The target is a LamD-like capsid decoration protein from a phage of the family Zierdtviridae, and the sequence used here may be a single domain of it.

Target sequence: MAGLTPTRTNNQNVRDHTWLASREGVENARSITLHYASLNAAGTHKLENWVRGGTPLGEITTAGATKGQLGLYDPTATDGRQKHAGFLLDSVQLSDPVTGQANTPITGALHQRGQVLVNRLPVAFDASDADVSPYFIYRTQ

The site lies mostly near the target's C-terminus. A strand running from F136 to R139 offers both hydrophobic and charged side chains, and is flanked by loops carrying A127, S128, P134, Y135, T140 and Q141. The target's E24, R113, G114 and Q115 add a more polar region.

The binder is a 66-residue minibinder with three helices, so any residue numbered above 66 belongs to the target.

Starting sequence: SNLYYSEEEIEYLLRILEEYLERYGADKDLEEFQKEAKERVDGMTNREFYDFYLNWLLRKMAEKDQ

Modelled complex:
Amino acid sequence: MAGLTPTRTNNQNVRDHTWLASREGVENARSITLHYASLNAAGTHKLENWVRGGTPLGEITTAGATKGQLGLYDPTATDGRQKHAGFLLDSVQLSDPVTGQANTPITGALHQRGQVLVNRLPVAFDASDADVSPYFIYRTQ
Amino acid sequence: SNLYYSEEEIEYLLRILEEYLERYGADKDLEEFQKEAKERVDGMTNREFYDFYLNWLLRKMAEKDQ
Repeated sequence: MAGLTPTRTNNQNVRDHTWLASREGVENARSITLHYASLNAAGTHKLENWVRGGTPLGEITTAGATKGQLGLYDPTATDGRQKHAGFLLDSVQLSDPVTGQANTPITGALHQRGQVLVNRLPVAFDASDADVSPYFIYRTQ
Repeated sequence: SNLYYSEEEIEYLLRILEEYLERYGADKDLEEFQKEAKERVDGMTNREFYDFYLNWLLRKMAEKDQ
């Protein structure tokens, strides 16, 4: 059985890594808790009840129940998400597809350093923004 | 159409970038350089871009250590 491990062990949307220009940093991704409310917002980062791998994330620093969670990077936010922390490595299911109930806690992996193909990200991403992480090399192709 | 440099070369480049950030932080020099790099990436081959990025980092670090 092990001889065919190149195929995904899950559905295809979990391992869509076409936005990675290199694999550096993938095996060292940080385990994180996702911020449901910002990621559940409408946008191209979502596919039905999933948030897509490659979604840029920022960490909530505002005191309260969600402090430390990684939500949708938003340069206009004031809760900490305006500072780009990295990218969601693999797609993650936000809610139960049958009941609609939010998964809590929602666990994901944060890709924190590497080379990224900006034009393959699930959202428009301005790599020239002063608050984007300097630990990435951003490429268009 | 494929990348022209190895995973080892990317690892090295990213380590040098991390070294810069550990020593100097995301200072104004790095911010300006990274903006320039984004503007130039479309006009370069992968090898040219690697050399451009790495050489800037090494030269700038040498200057700051003087």

All structures and effects on binding here are computed, not measured, and reflect how a structure prediction model judges the interface. Each variant is built on and compared with the baseline, the best design up to that point.

## Variant 1: R15P

With R15P, computed binding drops sharply. The binder's R15, in helix 1, only grazes the target's R113, yet the variant cannot be placed reliably on the target. Proline lacks the backbone NH that a helix needs for hydrogen bonding, so the likely damage is to the helix itself.

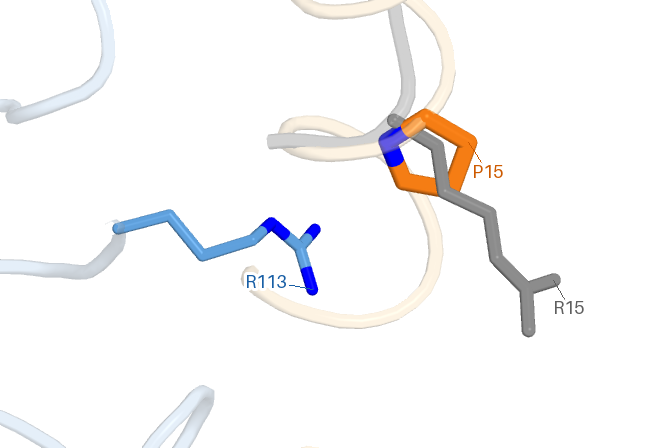
R15P laid onto the earlier pose, with the old side chain in gray, the new one in orange and the target's R113 in blue. The close-ups each come from a single predicted structure, whose polar contacts are dashed; the text counts only contacts that most of the models share.

## Variant 2: V41Y

V41Y sends computed binding far down. The valine, in helix 2, rests against the target's R139, whereas the tyrosine version has no dependable pose. The large ring probably does not fit where the compact valine sits.

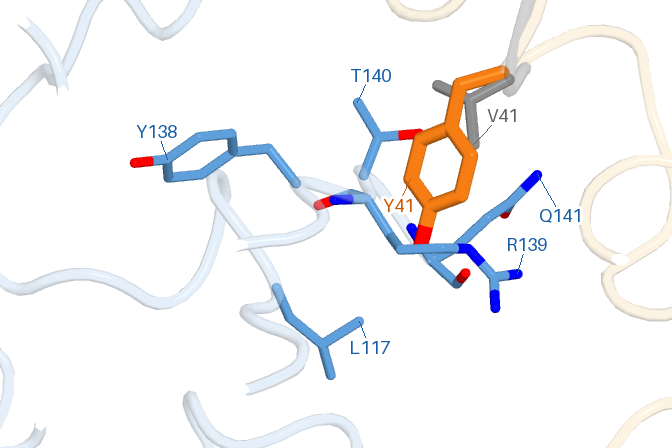
V41Y laid onto the earlier pose, beside target residues L117 and Y138 through Q141.

## Variant 3: K38F

K38F raises computed binding greatly and gives a new baseline. The lysine, in helix 2, lies against the target's A127 and S128. Phenylalanine keeps A127 and reaches V118, Y138, R139 and T140. A broad, uncharged ring plausibly suits this partly hydrophobic surface better than lysine, whose charge is costly to bury.

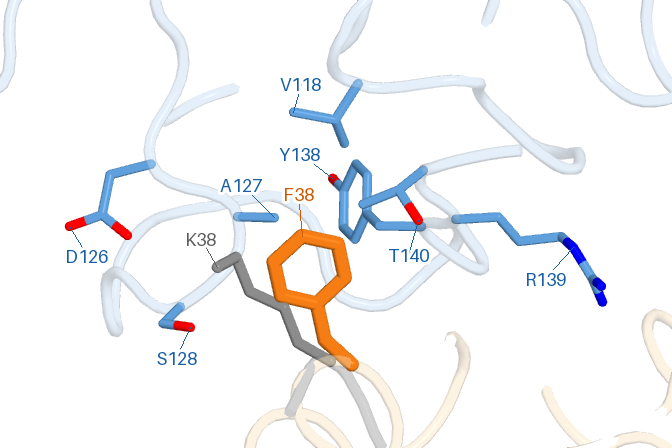
K38F among target residues V118, A127, S128, Y138, R139 and T140.

## Variant 4: L14V+F38L

Computed binding falls steeply with L14V+F38L. In helix 1, the shorter valine still meets the target's E24 and G114 but loses I137. In helix 2, leucine retains A127 and Y138 but gives up V118, R139 and T140. Both substitutions thin the packing, and their shares of the loss cannot be separated.

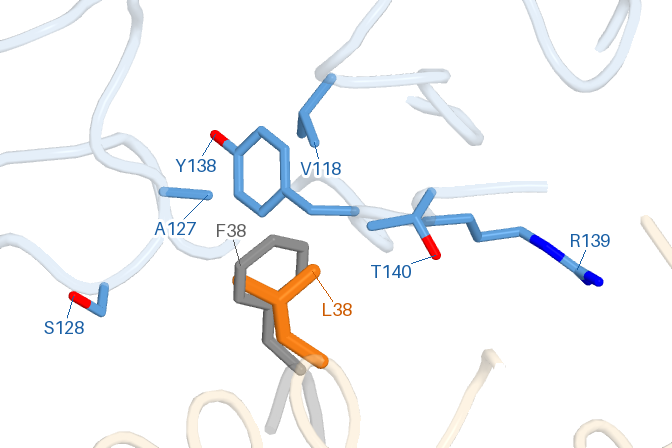
F38L with target residues V118, A127, Y138, R139 and T140.

## Variant 5: K35S

K35S brings a large drop in computed binding. The lysine, in helix 2, leans on the target's S128, and with serine the binder's placement becomes uncertain. Serine is shorter and less favorable in a helix, which may matter, but the original contact alone hardly explains so large an effect.

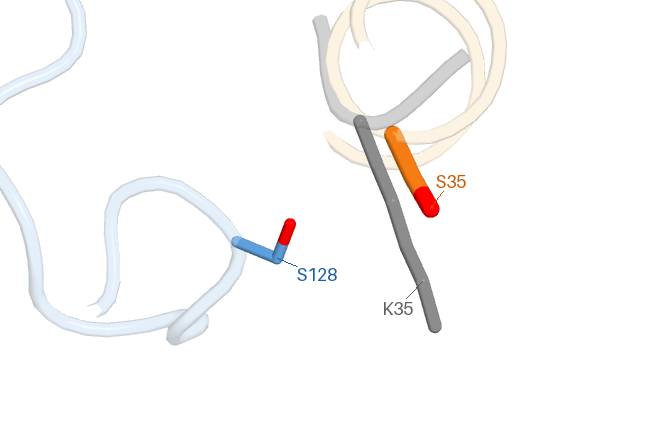
K35S laid onto the earlier pose, near the target's S128.

## Variant 6: L21I

Computed binding goes up with L21I, which joins the baseline. Leucine and isoleucine at this helix 1 position both sit against the target's P134 and Y135, so the contacts do not explain the gain. Isoleucine branches closer to the backbone and may fit those rings more snugly.

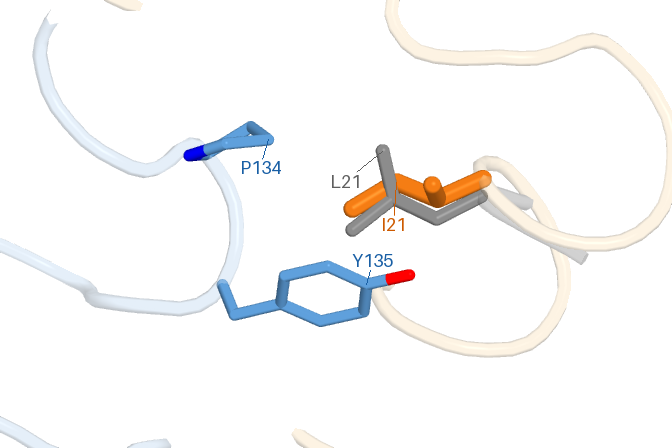
L21I beside the target's P134 and Y135.

## Variant 7: N2S

N2S leaves computed binding essentially unchanged and is not kept. The asparagine, in the binder's N-terminal loop, only brushes the target's Q141, and serine makes no lasting contact. This position appears to contribute little.

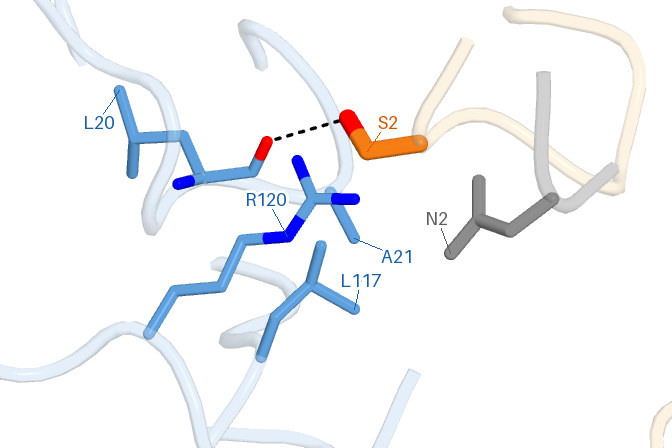
N2S with the old binder laid onto the new pose, showing target residues L20, A21, L117 and R120.

## Variant 8: Q34W

Q34W lowers computed binding by a wide margin. The glutamine, in helix 2, lies against the target's P134 and hydrogen-bonds to its backbone. With tryptophan no trustworthy pose emerges, perhaps because the rigid double ring is too bulky here.

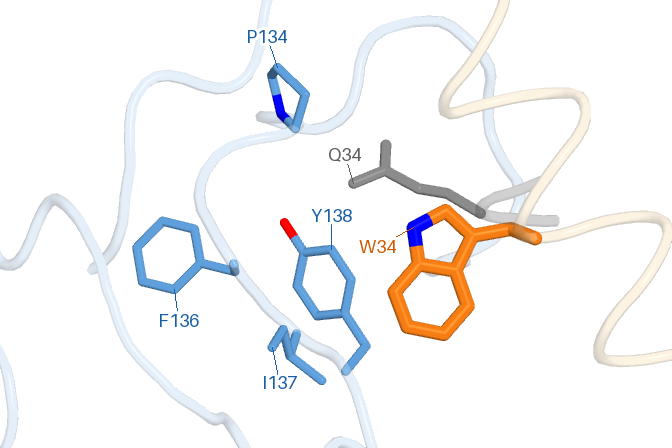
Q34W laid onto the earlier pose, with target residues P134, F136, I137 and Y138.

## Variant 9: Q34Y

With Q34Y, computed binding again plunges. Glutamine's hold on the target's P134 gives way to an uncertain placement. Tyrosine can form hydrogen bonds, but its hydroxyl sits at the end of a stiff ring, so shape again looks like the problem.

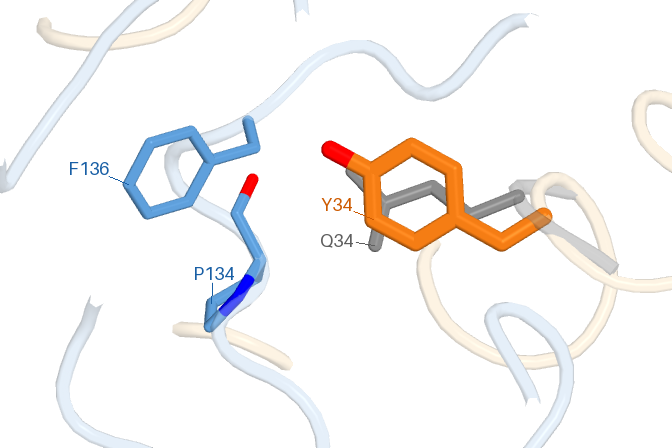
Q34Y laid onto the earlier pose, near the target's P134 and F136.

## Variant 10: L17V

L17V takes computed binding down substantially. The leucine, in helix 1, presses against the target's Y135. Valine loses that contact and only skims P134, and the binder shifts on the target. It seems too short to reach the tyrosine ring.

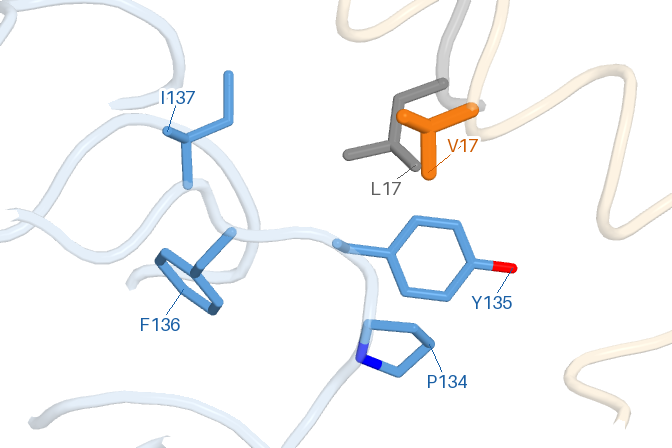
L17V with target residues P134 through I137.

## Variant 11: Q34M

Computed binding holds about level with Q34M, so the baseline keeps its glutamine. Methionine loses the hydrogen bond but still touches the target's P134 and adds Y138, while the binder's L14 gains contact with R113. The extra packing may offset the lost bond. Set beside Q34W and Q34Y, this suggests that a slim, flexible side chain matters more than the hydrogen bond itself.

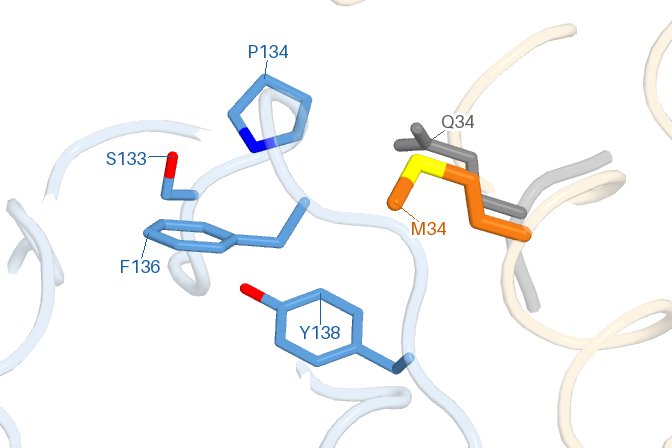
Q34M with target residues S133, P134, F136 and Y138.

## Variant 12: L13K+L30I

L13K+L30I causes a steep fall in computed binding. In the baseline, L13 in helix 1 covers the target's I137, while L30 in helix 2 has only marginal contact with P134. The variant has no reliable pose. Putting a charge against I137 is the likelier cause, though neither substitution is tested alone.

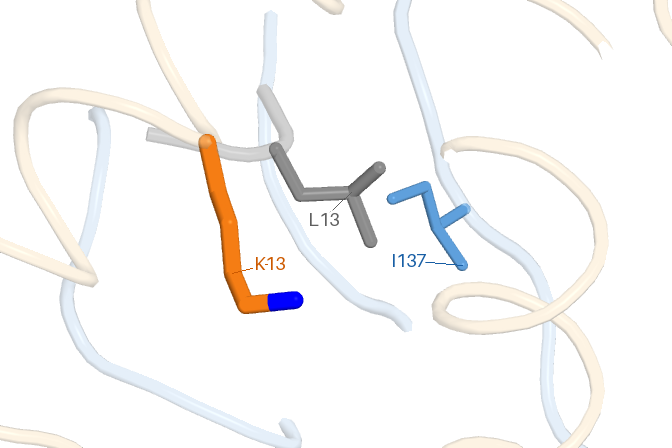
L13K laid onto the earlier pose, next to the target's I137.

## Variant 13: F49E

Computed binding is far lower with F49E. The phenylalanine, in helix 3, sits on the target's I137, whereas glutamate lies against R139 and forms a salt bridge with it. That charge pair, which must compete with water, apparently cannot repay the lost hydrophobic packing.

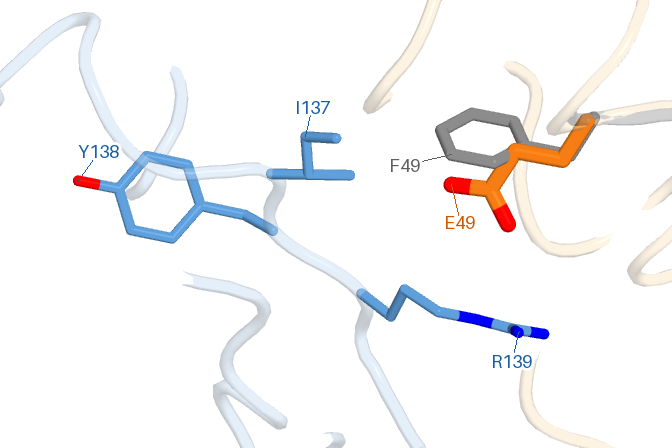
F49E with target residues I137, Y138 and R139.

## Variant 14: I10G+N46L

I10G+N46L moves computed binding up, and both substitutions enter the baseline. In helix 1, isoleucine rests on the target's E24 and Q115, which glycine scarcely reaches. In helix 3, leucine trades asparagine's hydrogen bond to R139 for packing against R139 and Q141.

Nearby, the backbones of the binder's V41 and M44 gain hydrogen bonds to Q141, while its D42 loses packing against T140. A closer fit around the target's C-terminus may account for the gain, but neither substitution can be credited separately.

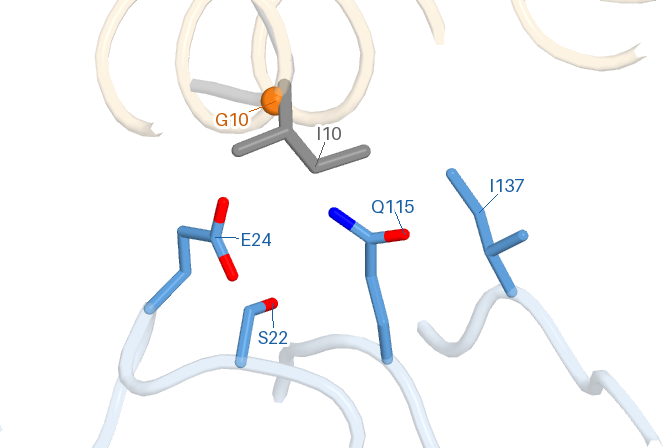
I10G with target residues S22, E24, Q115 and I137.

## Variant 15: L17R

L17R cuts computed binding severely. Leucine provides a nonpolar contact with the target's Y135, and with arginine the binder's position is no longer well defined. A long, charged side chain is probably a poor match for this spot in both shape and chemistry.

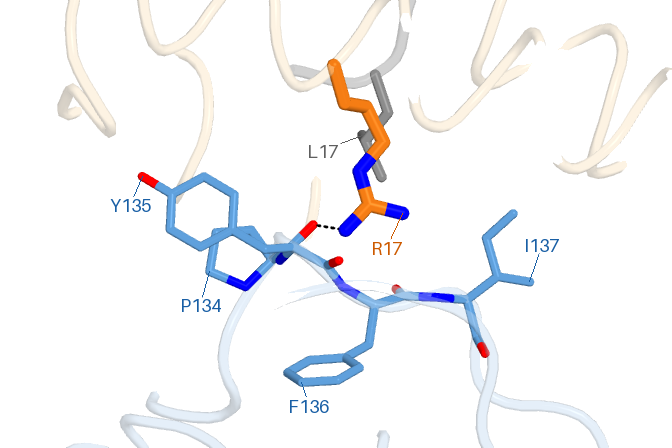
L17R with target residues P134 through I137.

## Variant 16: L17M

With L17M, computed binding also goes far down. Methionine is hydrophobic and close to leucine in size, yet no convincing pose replaces the one in which leucine meets the target's Y135. Together with valine and arginine, it suggests that this position depends on leucine's particular length and branching.

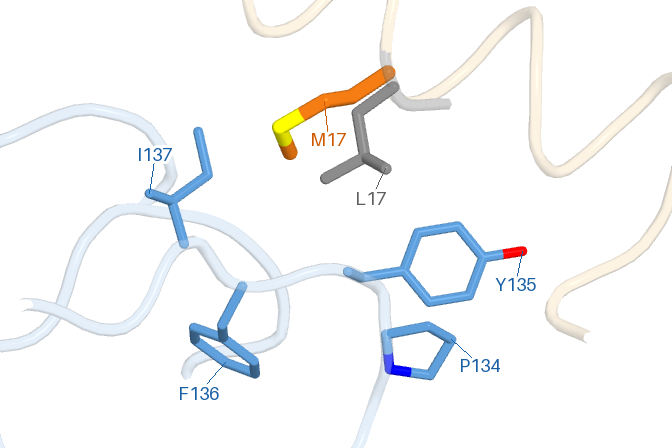
L17M laid onto the earlier pose, with target residues P134 through I137.

## Variant 17: E31R

E31R lifts computed binding and is kept. The glutamate, in helix 2, has no persistent contact with the target. Arginine hydrogen-bonds to the backbone of A130 and V132 and lies against P134. Its long side chain can donate hydrogen bonds to backbone carbonyls, which a negatively charged glutamate cannot, and this likely explains the gain.

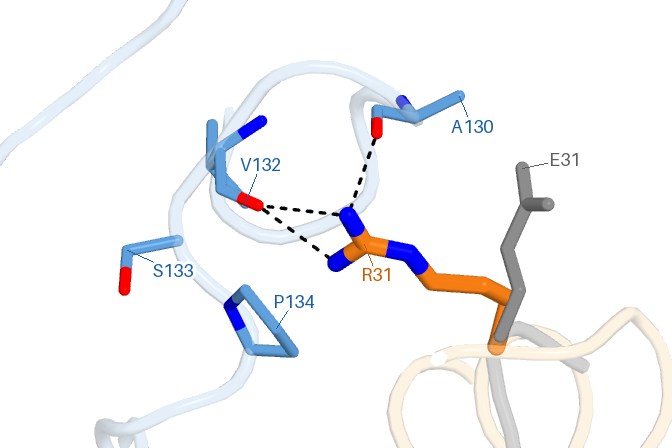
E31R with target residues A130, V132, S133 and P134.

## The final design

The best design overall is variant 17, which carries I10G+L21I+E31R+K38F+N46L. Its computed binding is far above that of the start, and its interface is predicted with confidence.

Final sequence: SNLYYSEEEGEYLLRILEEYIERYGADKDLREFQKEAFERVDGMTLREFYDFYLNWLLRKMAEKDQ

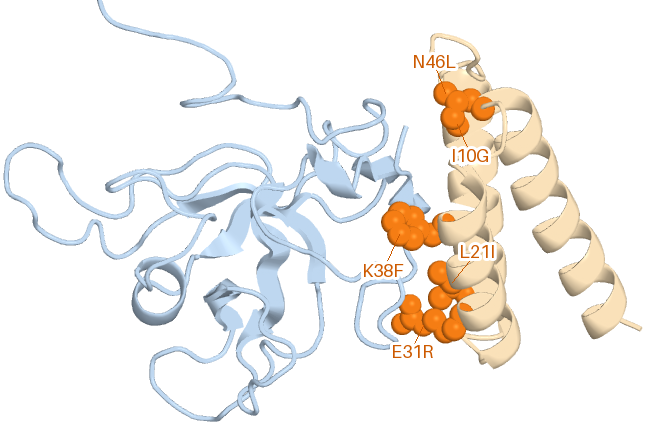
The whole final complex, with the target in pale blue, the binder in pale orange and the side chains that differ from the start as orange spheres.

## What this target wants

The predictions favor well-fitted hydrophobic packing along the target's P134 to R139 stretch. The binder's L13, L14, F49 and Y53 gather around I137, while L17 meets Y135 and I21 meets both P134 and Y135. Leucine is preferred at position 17 over every alternative tried, and isoleucine over leucine at 21. Phenylalanine at 38, reaching V118 and Y138, gives the largest step up in computed binding.

Around this center, they favor an arginine at binder position 31 that reaches the target's loop backbone, and a slim glutamine or methionine at 34. Valine is preferred to tyrosine at 41, and lysine to serine at 35. Leucine at 46 and glycine at 10 are supported only as a pair.

The predictions argue against proline within helix 1, bulky rings at 34 or 41, and shortening or charging the binder's hydrophobic contact residues, even when a new salt bridge is on offer.